The starting design is an 84-residue minibinder that lays its β-sheet against a NIPSNAP domain-containing protein from Pseudomonadota. All the complexes here are computed, and the binding outcomes are predictions drawn from them, not measurements.

Target: MIVEERIYDLRPNGAREFAQHFEREGIAIQRPVLGRLIGYFYTDIGPLNQVVHLWGYEDLEDRARRRAILLAMPEWQEYVRKNIQPLLVRMQNKILLPMSFSPPLPPLWQPEDEHARR

Starting design: MVIYHDFDDDMILFDVFDDNGELVAILAKESDGRIKVKGVGPDEEAQKVIDEILEIMEESKSPEEVYEKVMSNEKIRKFVVESI

Co-folded model of the target and the binder:
Amino acid sequence: MIVEERIYDLRPNGAREFAQHFEREGIAIQRPVLGRLIGYFYTDIGPLNQVVHLWGYEDLEDRARRRAILLAMPEWQEYVRKNIQPLLVRMQNKILLPMSFSPPLPPLWQPEDEHARR
Amino acid sequence: MVIYHDFDDDMILFDVFDDNGELVAILAKESDGRIKVKGVGPDEEAQKVIDEILEIMEESKSPEEVYEKVMSNEKIRKFVVESI
């Protein structure tokens, strides 16, 4: 298992706008495809206008395949163009290995659960 | 062929897919000069582009230099998509 941390630096006041759109629309597209959301956060104190999200994968190949599916989806491409690209200043990412004492990664997302979409 | 990239000051990562959507390779250049390569499957056209990226990685000192050279190379750039 691996973990990817993705860090987006956004325009001033961009983190709240990002979160609002993502909660309403983006997570329903992204989470079923990528499968294991660990957490999605934005800055309260510290570097302002930053979004941080972490995903679990089996390995680099699993990450590559899942991200390729997402990035090829017209619905995701339109969401990115409309709601992410106008806010995005810079991205960073890390591929991390969990230490043996880390909590277990979440299970794969189940698409049939209406209340789980939130 | 499509090549998704992730790029920052510390690393550049390429995921290389063939025309059938199959993963061919994962390539990374780190800020300490380290190159990581994971071959997944054969594809002669993709292998030519992969070899060119690896040559760029070997001659480059940083992830930024790799990015600049890749994006200046029309034979490679036409396949490259930012991974958002």

The binder's Tyr4, Phe17, Leu23 and Ile26 cover a target helix running through Ala64 and Ala68. Salt bridges join binder Asp6 to target Arg6 and Arg63, binder Asp15 to Arg63, and binder Lys38 to target Glu61. The binder's Asp8, Met11 and Glu82 meet the target strand from Met91 to Asn93, while its terminal Ile84 nestles among mostly hydrophobic side chains.

Can you tell me whether I50V tends to improve or spoil binding? It is predicted to improve it, and the variant becomes the best design so far. Position 50 lies in the binder's first helix, where neither isoleucine nor the smaller valine keeps contact with the target, so the contacts do not explain the gain.

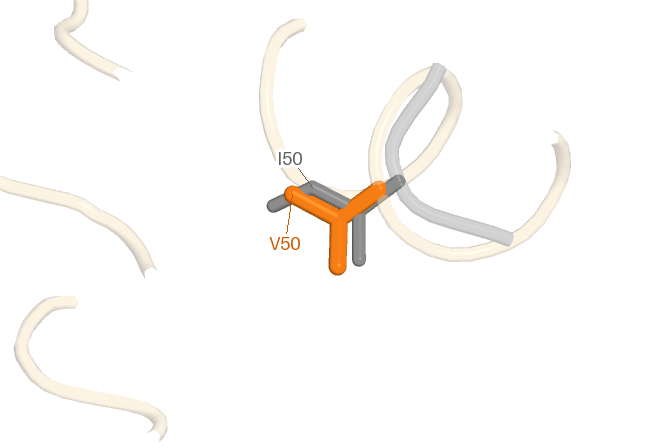
The I50V site, with the old side chain gray and the new one orange; target residues, otherwise blue, are too distant to appear. Dashes in these pictures mark polar contacts in a single prediction; the discussion ignores those that don't recur across predictions.

Suppose I say S83N would impair recognition of the target. True? Not true; predicted recognition stays about steady, and serine remains. Either residue in this binder loop hydrogen-bonds to target Arg67 and, through its backbone, to Arg6. The larger asparagine adds packing against target Arg67 and Leu71, without evident benefit.

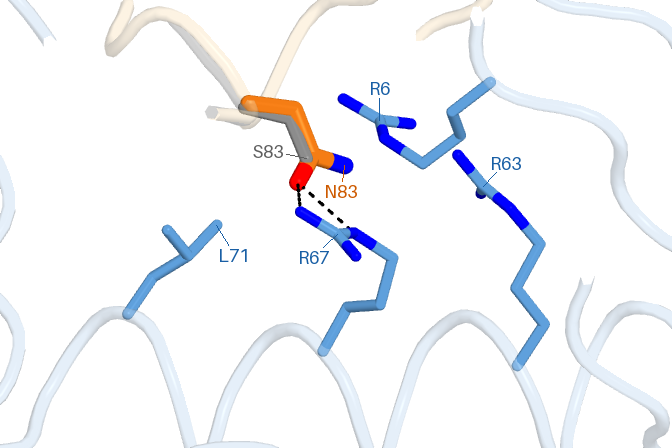
S83N beside target Arg6, Arg63, Arg67 and Leu71.

Would M11A help or hurt the interaction? It hurts badly in the prediction, so methionine stays. Met11, on the binder's second strand, only grazes target Asn93, and alanine has no lasting contact. Binder Val40 gains target Glu61 while binder Phe17 loses Arg65, suggesting that methionine's bulk helps set how the sheet sits.

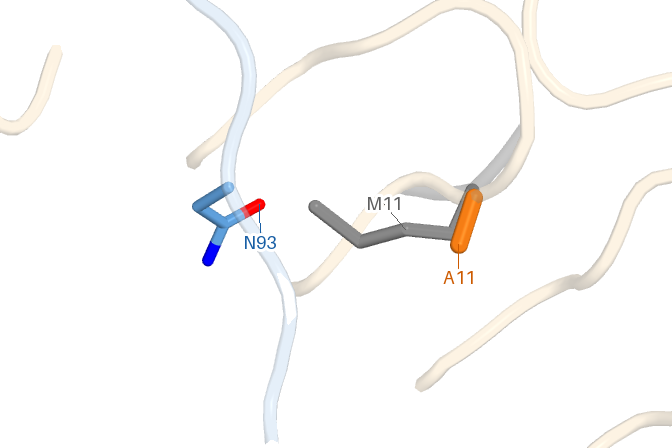
M11A beside target Asn93.

Do D10L and I84V together tend to improve or spoil binding? They are predicted to spoil it severely, and neither is kept. Binder loop position 10 has no stable contact before or after. The shorter valine at 84 preserves the backbone hydrogen bonds to target Arg67 and Trp76 but loses Gln85 and Leu88, and binder Phe17 slips off target Arg65. This variant alone cannot apportion the blame.

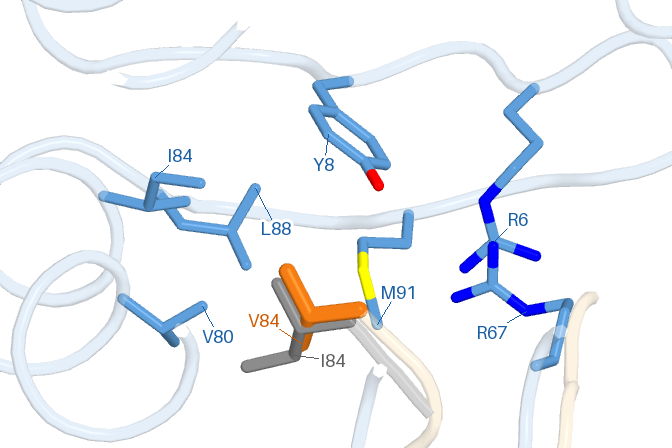
I84V among target residues including Arg67, Val80, Ile84, Leu88 and Met91.

I12V with G39F would impair recognition: true or false? False; modeled recognition improves, and both replacements carry forward. These positions, on the binder's second and fourth strands, hold no target contact in either form, although neighboring Val40 now rests against target Glu61. A small adjustment of the sheet may be responsible, but neither replacement can be credited alone.

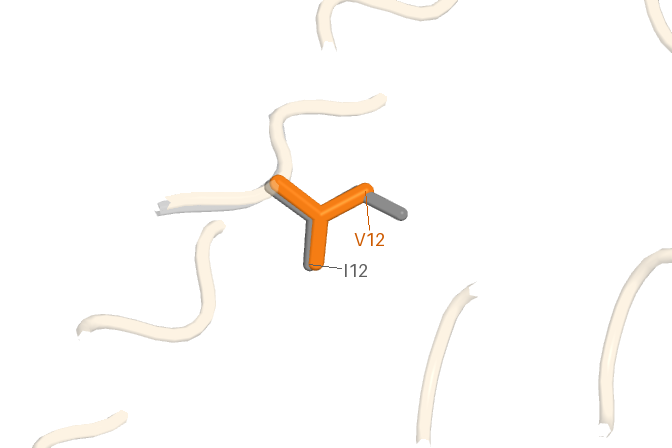
The I12V site, with no target residue near enough to draw.

Would I84V by itself now help or hurt? Neither, really, by the prediction, and isoleucine stays. Valine again keeps the backbone hydrogen bonds while giving up target Gln85 and Leu88. That casts suspicion on D10L in the earlier pair, though the binder has since changed at positions 12 and 39.

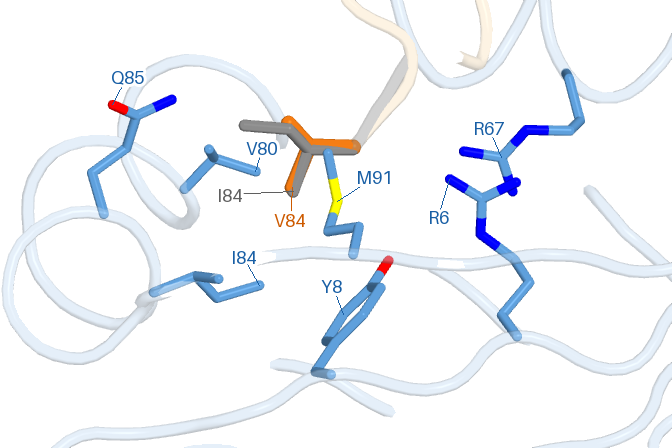
I84V with target residues including Arg67, Val80, Ile84, Gln85 and Met91.

What do you expect from H5Y, E64R and E82L, improved or spoiled binding? Predicted binding improves, and all three join the best design so far. Binder positions 5, on the first strand, and 64, in the second helix, make no sustained target contact either way. On the fifth strand, leucine takes over glutamate's packing against target Met91, while binder Ile84 loses target Gln85 and Met91. A nonpolar partner plausibly suits methionine better, but its contribution is not isolated.

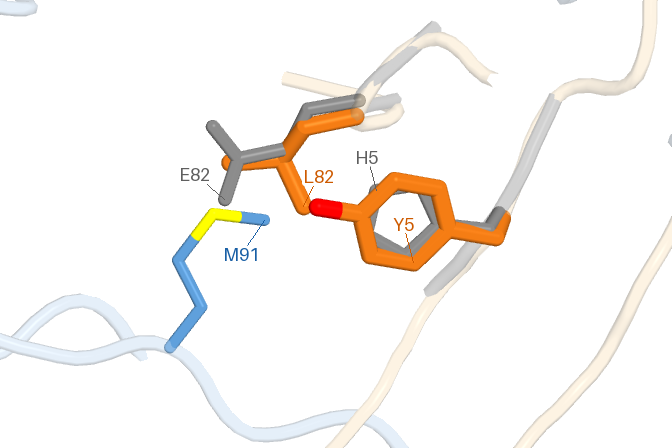
E82L and H5Y, shown with target Met91.

Is it true that Y4L, D8L and I84W would impair recognition? True; the predicted loss is large, and the variant is dropped. Binder Leu4 still covers target Ala68 and Leu71, but Leu8 forfeits aspartate's contact with target Gln92 and its hydrogen bond to the Asn93 backbone. Binder Trp84 reaches target Leu71 and Gln85 yet loses the backbone bond to Trp76. Binder Leu23 and Ile26 also shed helix contacts. Any of these losses could matter.

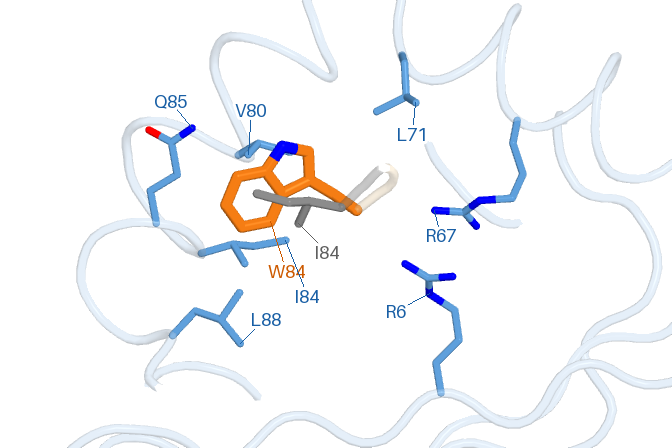
I84W among target residues including Arg67, Leu71, Val80, Gln85 and Leu88.

Would M11F, F17Y and L82F help or hurt? They hurt the modeled interaction greatly, and none is retained. The binder's new phenylalanines keep their predecessors' partners, target Asn93 and Met91, and binder Ser83 gains a backbone bond to target Arg67. On the second strand, Tyr17 hydrogen-bonds to the backbone of target Ala64 and Arg65, where phenylalanine simply packs. Burying a hydroxyl or accommodating bigger rings may cost more than the new bonds return.

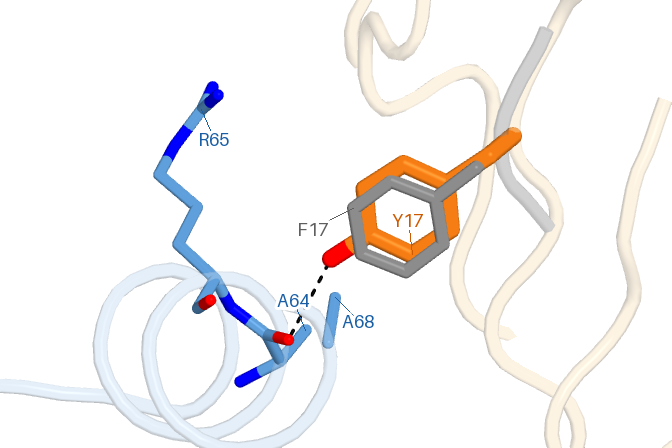
F17Y against target Ala64, Arg65 and Ala68.

Could you say whether Y4I, F17W and I26Y improve or spoil binding? They spoil predicted binding severely and are discarded. The original binder residues cover the target helix from Leu60 to Leu71, whereas the variant cannot be placed reliably, so its contacts are unknown. Larger rings at 17 and 26 may crowd the close fit around target Ala64.

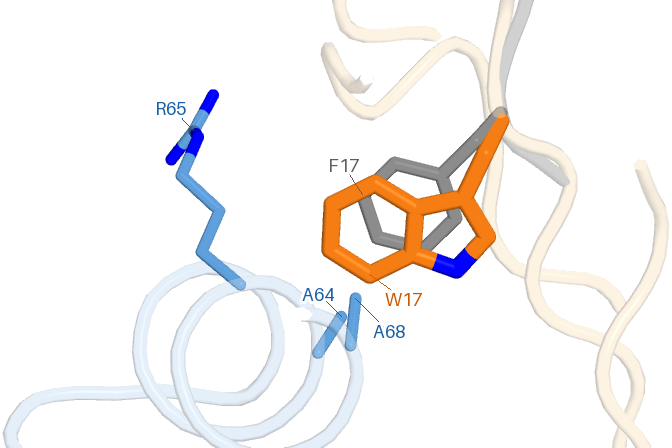
F17W laid onto the earlier design's pose, with target Ala64, Arg65 and Ala68.

Take the claim that L82M would impair recognition. Does it hold? No; computed recognition is about level, and leucine stays. Binder Met82 leans on target Met91 as leucine does, and binder Ile84 regains contact with that residue. Either of these similarly sized nonpolar side chains appears to serve.

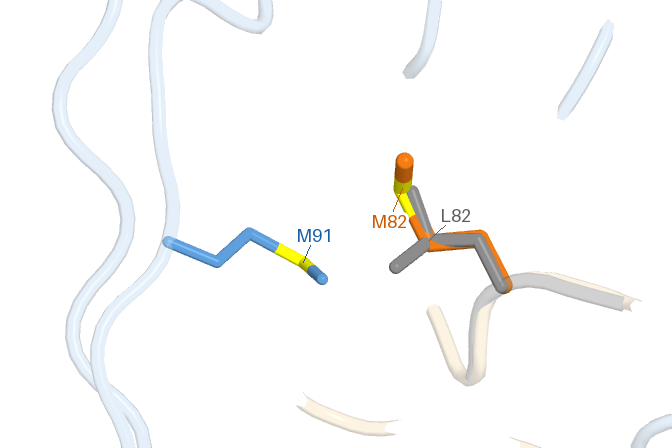
L82M beside target Met91.

Does D15L help or hurt the interaction? It hurts heavily in the prediction, so aspartate remains. Asp15, on the binder's second strand, forms a salt bridge with target Arg63 and touches Ala64. With leucine, no trustworthy arrangement of the complex emerges. As this is the only replacement, the position clearly matters, probably because the arginine needs a charged partner when the binder covers it.

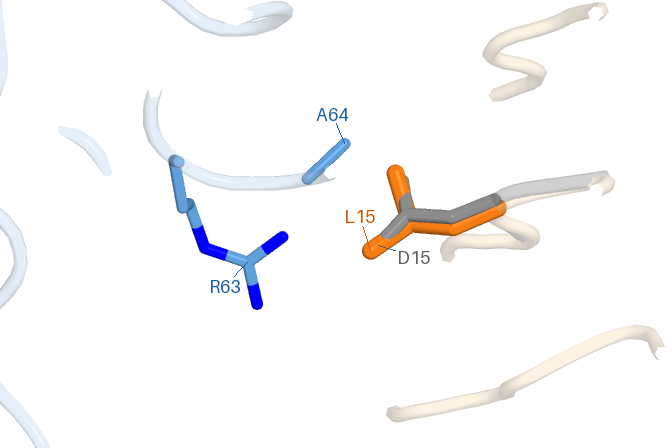
D15L superimposed on the earlier design's pose, with target Arg63 and Ala64.

Would you expect D10N to improve or spoil binding? It seems to do neither in the model, and is not adopted. Both aspartate and asparagine in this binder loop merely brush target Gln92. The negative charge looks dispensable, at least when a polar residue of similar shape stands in.

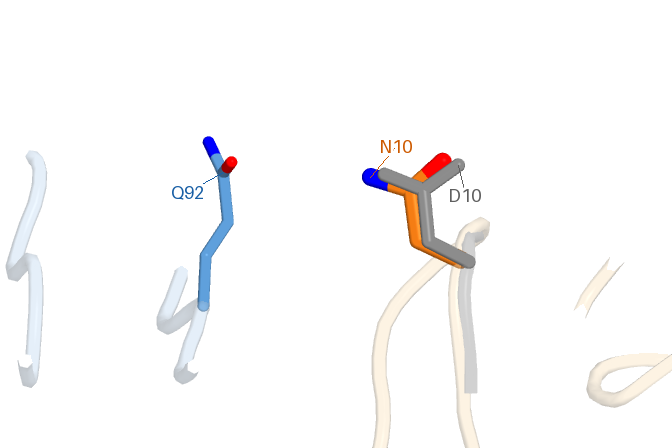
D10N near target Gln92.

D8Y, F17Y and I84V would impair recognition. True? True; predicted recognition falls sharply, and the variant is set aside. Binder Tyr8 lies against target Arg90 and Gln92 but lacks the hydrogen bond to Asn93, and binder Tyr17 again bonds to the helix backbone. Binder Val84 loses target Leu88 and the bond to Trp76, while binder Lys38 stops packing against Glu61. Both F17Y and the removal of Asp8 recur from earlier setbacks, but neither is tested alone.

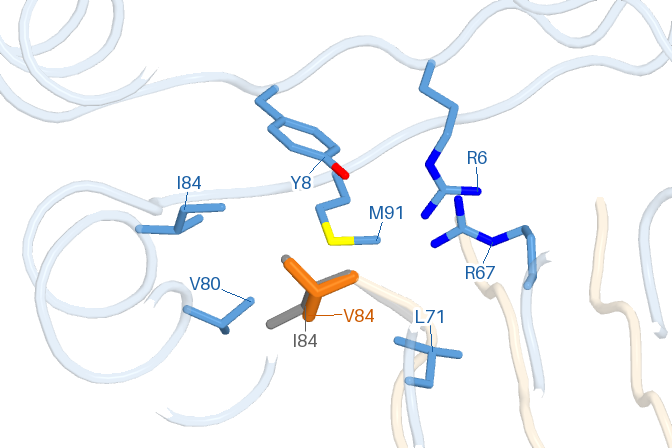
I84V with target residues including Arg67, Leu71, Val80, Ile84 and Met91.

Would F7I with L23F help or hurt? The pair hurts predicted binding by a wide margin and is left behind. Position 7, on the binder's first strand, only skims target Met91 either way. In the loop, Phe23 keeps target Glu61 and Ala64 but loses Arg65, and binder Ile26, Lys38 and Val40 all lose their packing against Glu61. The ring may wedge this edge away, though F7I could also disturb the binder's fold.

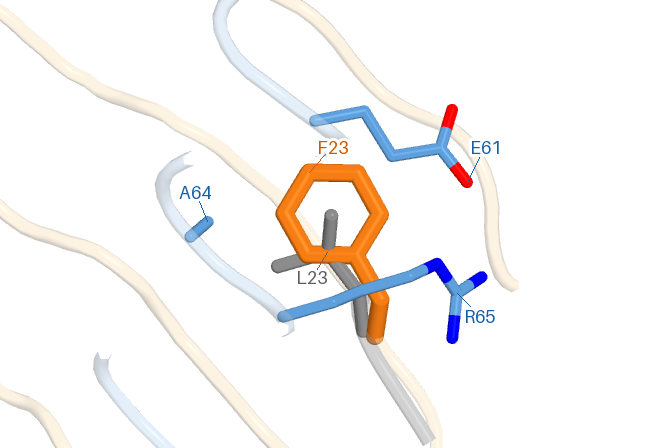
L23F against target Glu61, Ala64 and Arg65.

Is K38E likely to improve or spoil binding? The prediction shows little change, and lysine stays. This replacement on the binder's fourth strand trades a salt bridge with target Glu61 for a like charge nearby, and its packing moves to target Leu60. Perhaps water screens these charges, or the new packing offsets the loss.

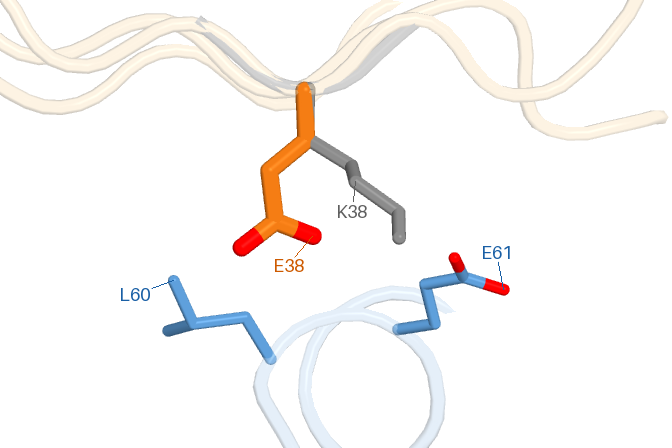
K38E beside target Leu60 and Glu61.

On the present best design so far, S83N would impair recognition. Do you agree? It would not; modeled recognition again holds about steady, and serine is kept. Asparagine preserves the bonds to target Arg6 and Arg67 and adds packing against Arg67 and Leu71, while binder Ile84 loses target Leu88. The shared hydrogen bonds may be what counts here.

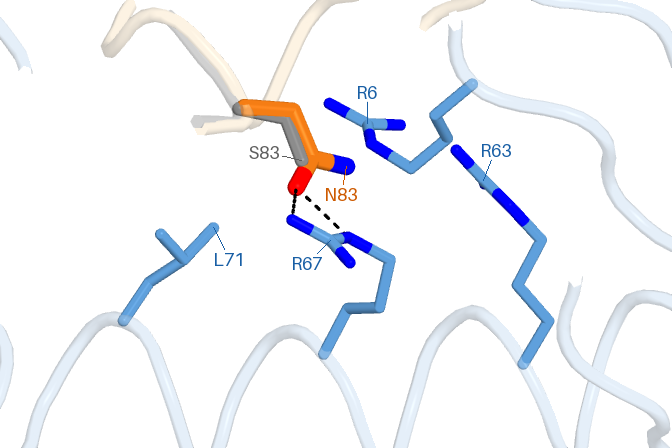
S83N with target Arg6, Arg63, Arg67 and Leu71.

The best design overall carries H5Y, I12V, G39F, I50V, E64R and E82L. It is predicted to bind far better than the starting design, with a confidently modeled interface. Of these replacements, only E82L is in steady contact with the target.

Final design: MVIYYDFDDDMVLFDVFDDNGELVAILAKESDGRIKVKFVGPDEEAQKVVDEILEIMEESKSPREVYEKVMSNEKIRKFVVLSI

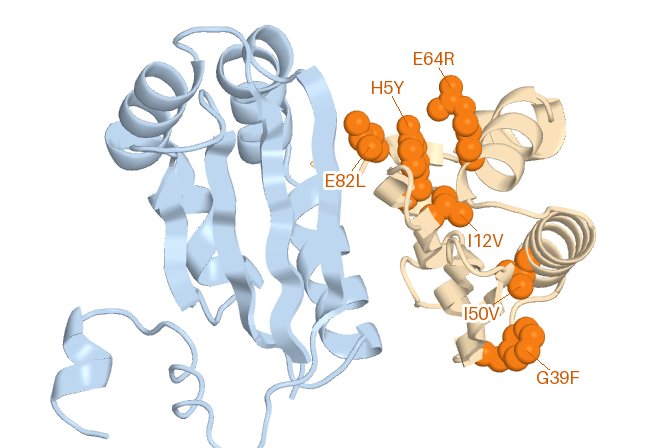
The whole final complex, with the target pale blue, the binder pale orange and side chains that differ from the start as orange spheres.

So what does this target want from a binder? The predictions favor acidic side chains facing its arginines: binder Asp15 opposite Arg63 and, judging from contacts alone, Asp6 opposite Arg6 and Arg63. Over the target's Ala64 and Ala68 they favor the close, largely nonpolar fit of binder Tyr4, Phe17, Leu23 and Ile26. Along the target strand, they favor methionine over alanine at binder position 11, a hydrogen-bonding aspartate at 8, and leucine or methionine at 82. The binder's tail does well with a small polar residue at 83 and a branched aliphatic one at 84, its backbone bonded to target Arg6, Arg67 and Trp76.

The clearest things to avoid are leucine at binder position 15 and alanine at 11. Larger rings at 17, 23, 26 or 84, the removal of Asp8, and leucine at 10 also accompany large predicted losses, though only in combination with other replacements. The charges at 10 and 38 appear negotiable, and positions away from the interface deserve attention, since changes there can also improve predicted binding.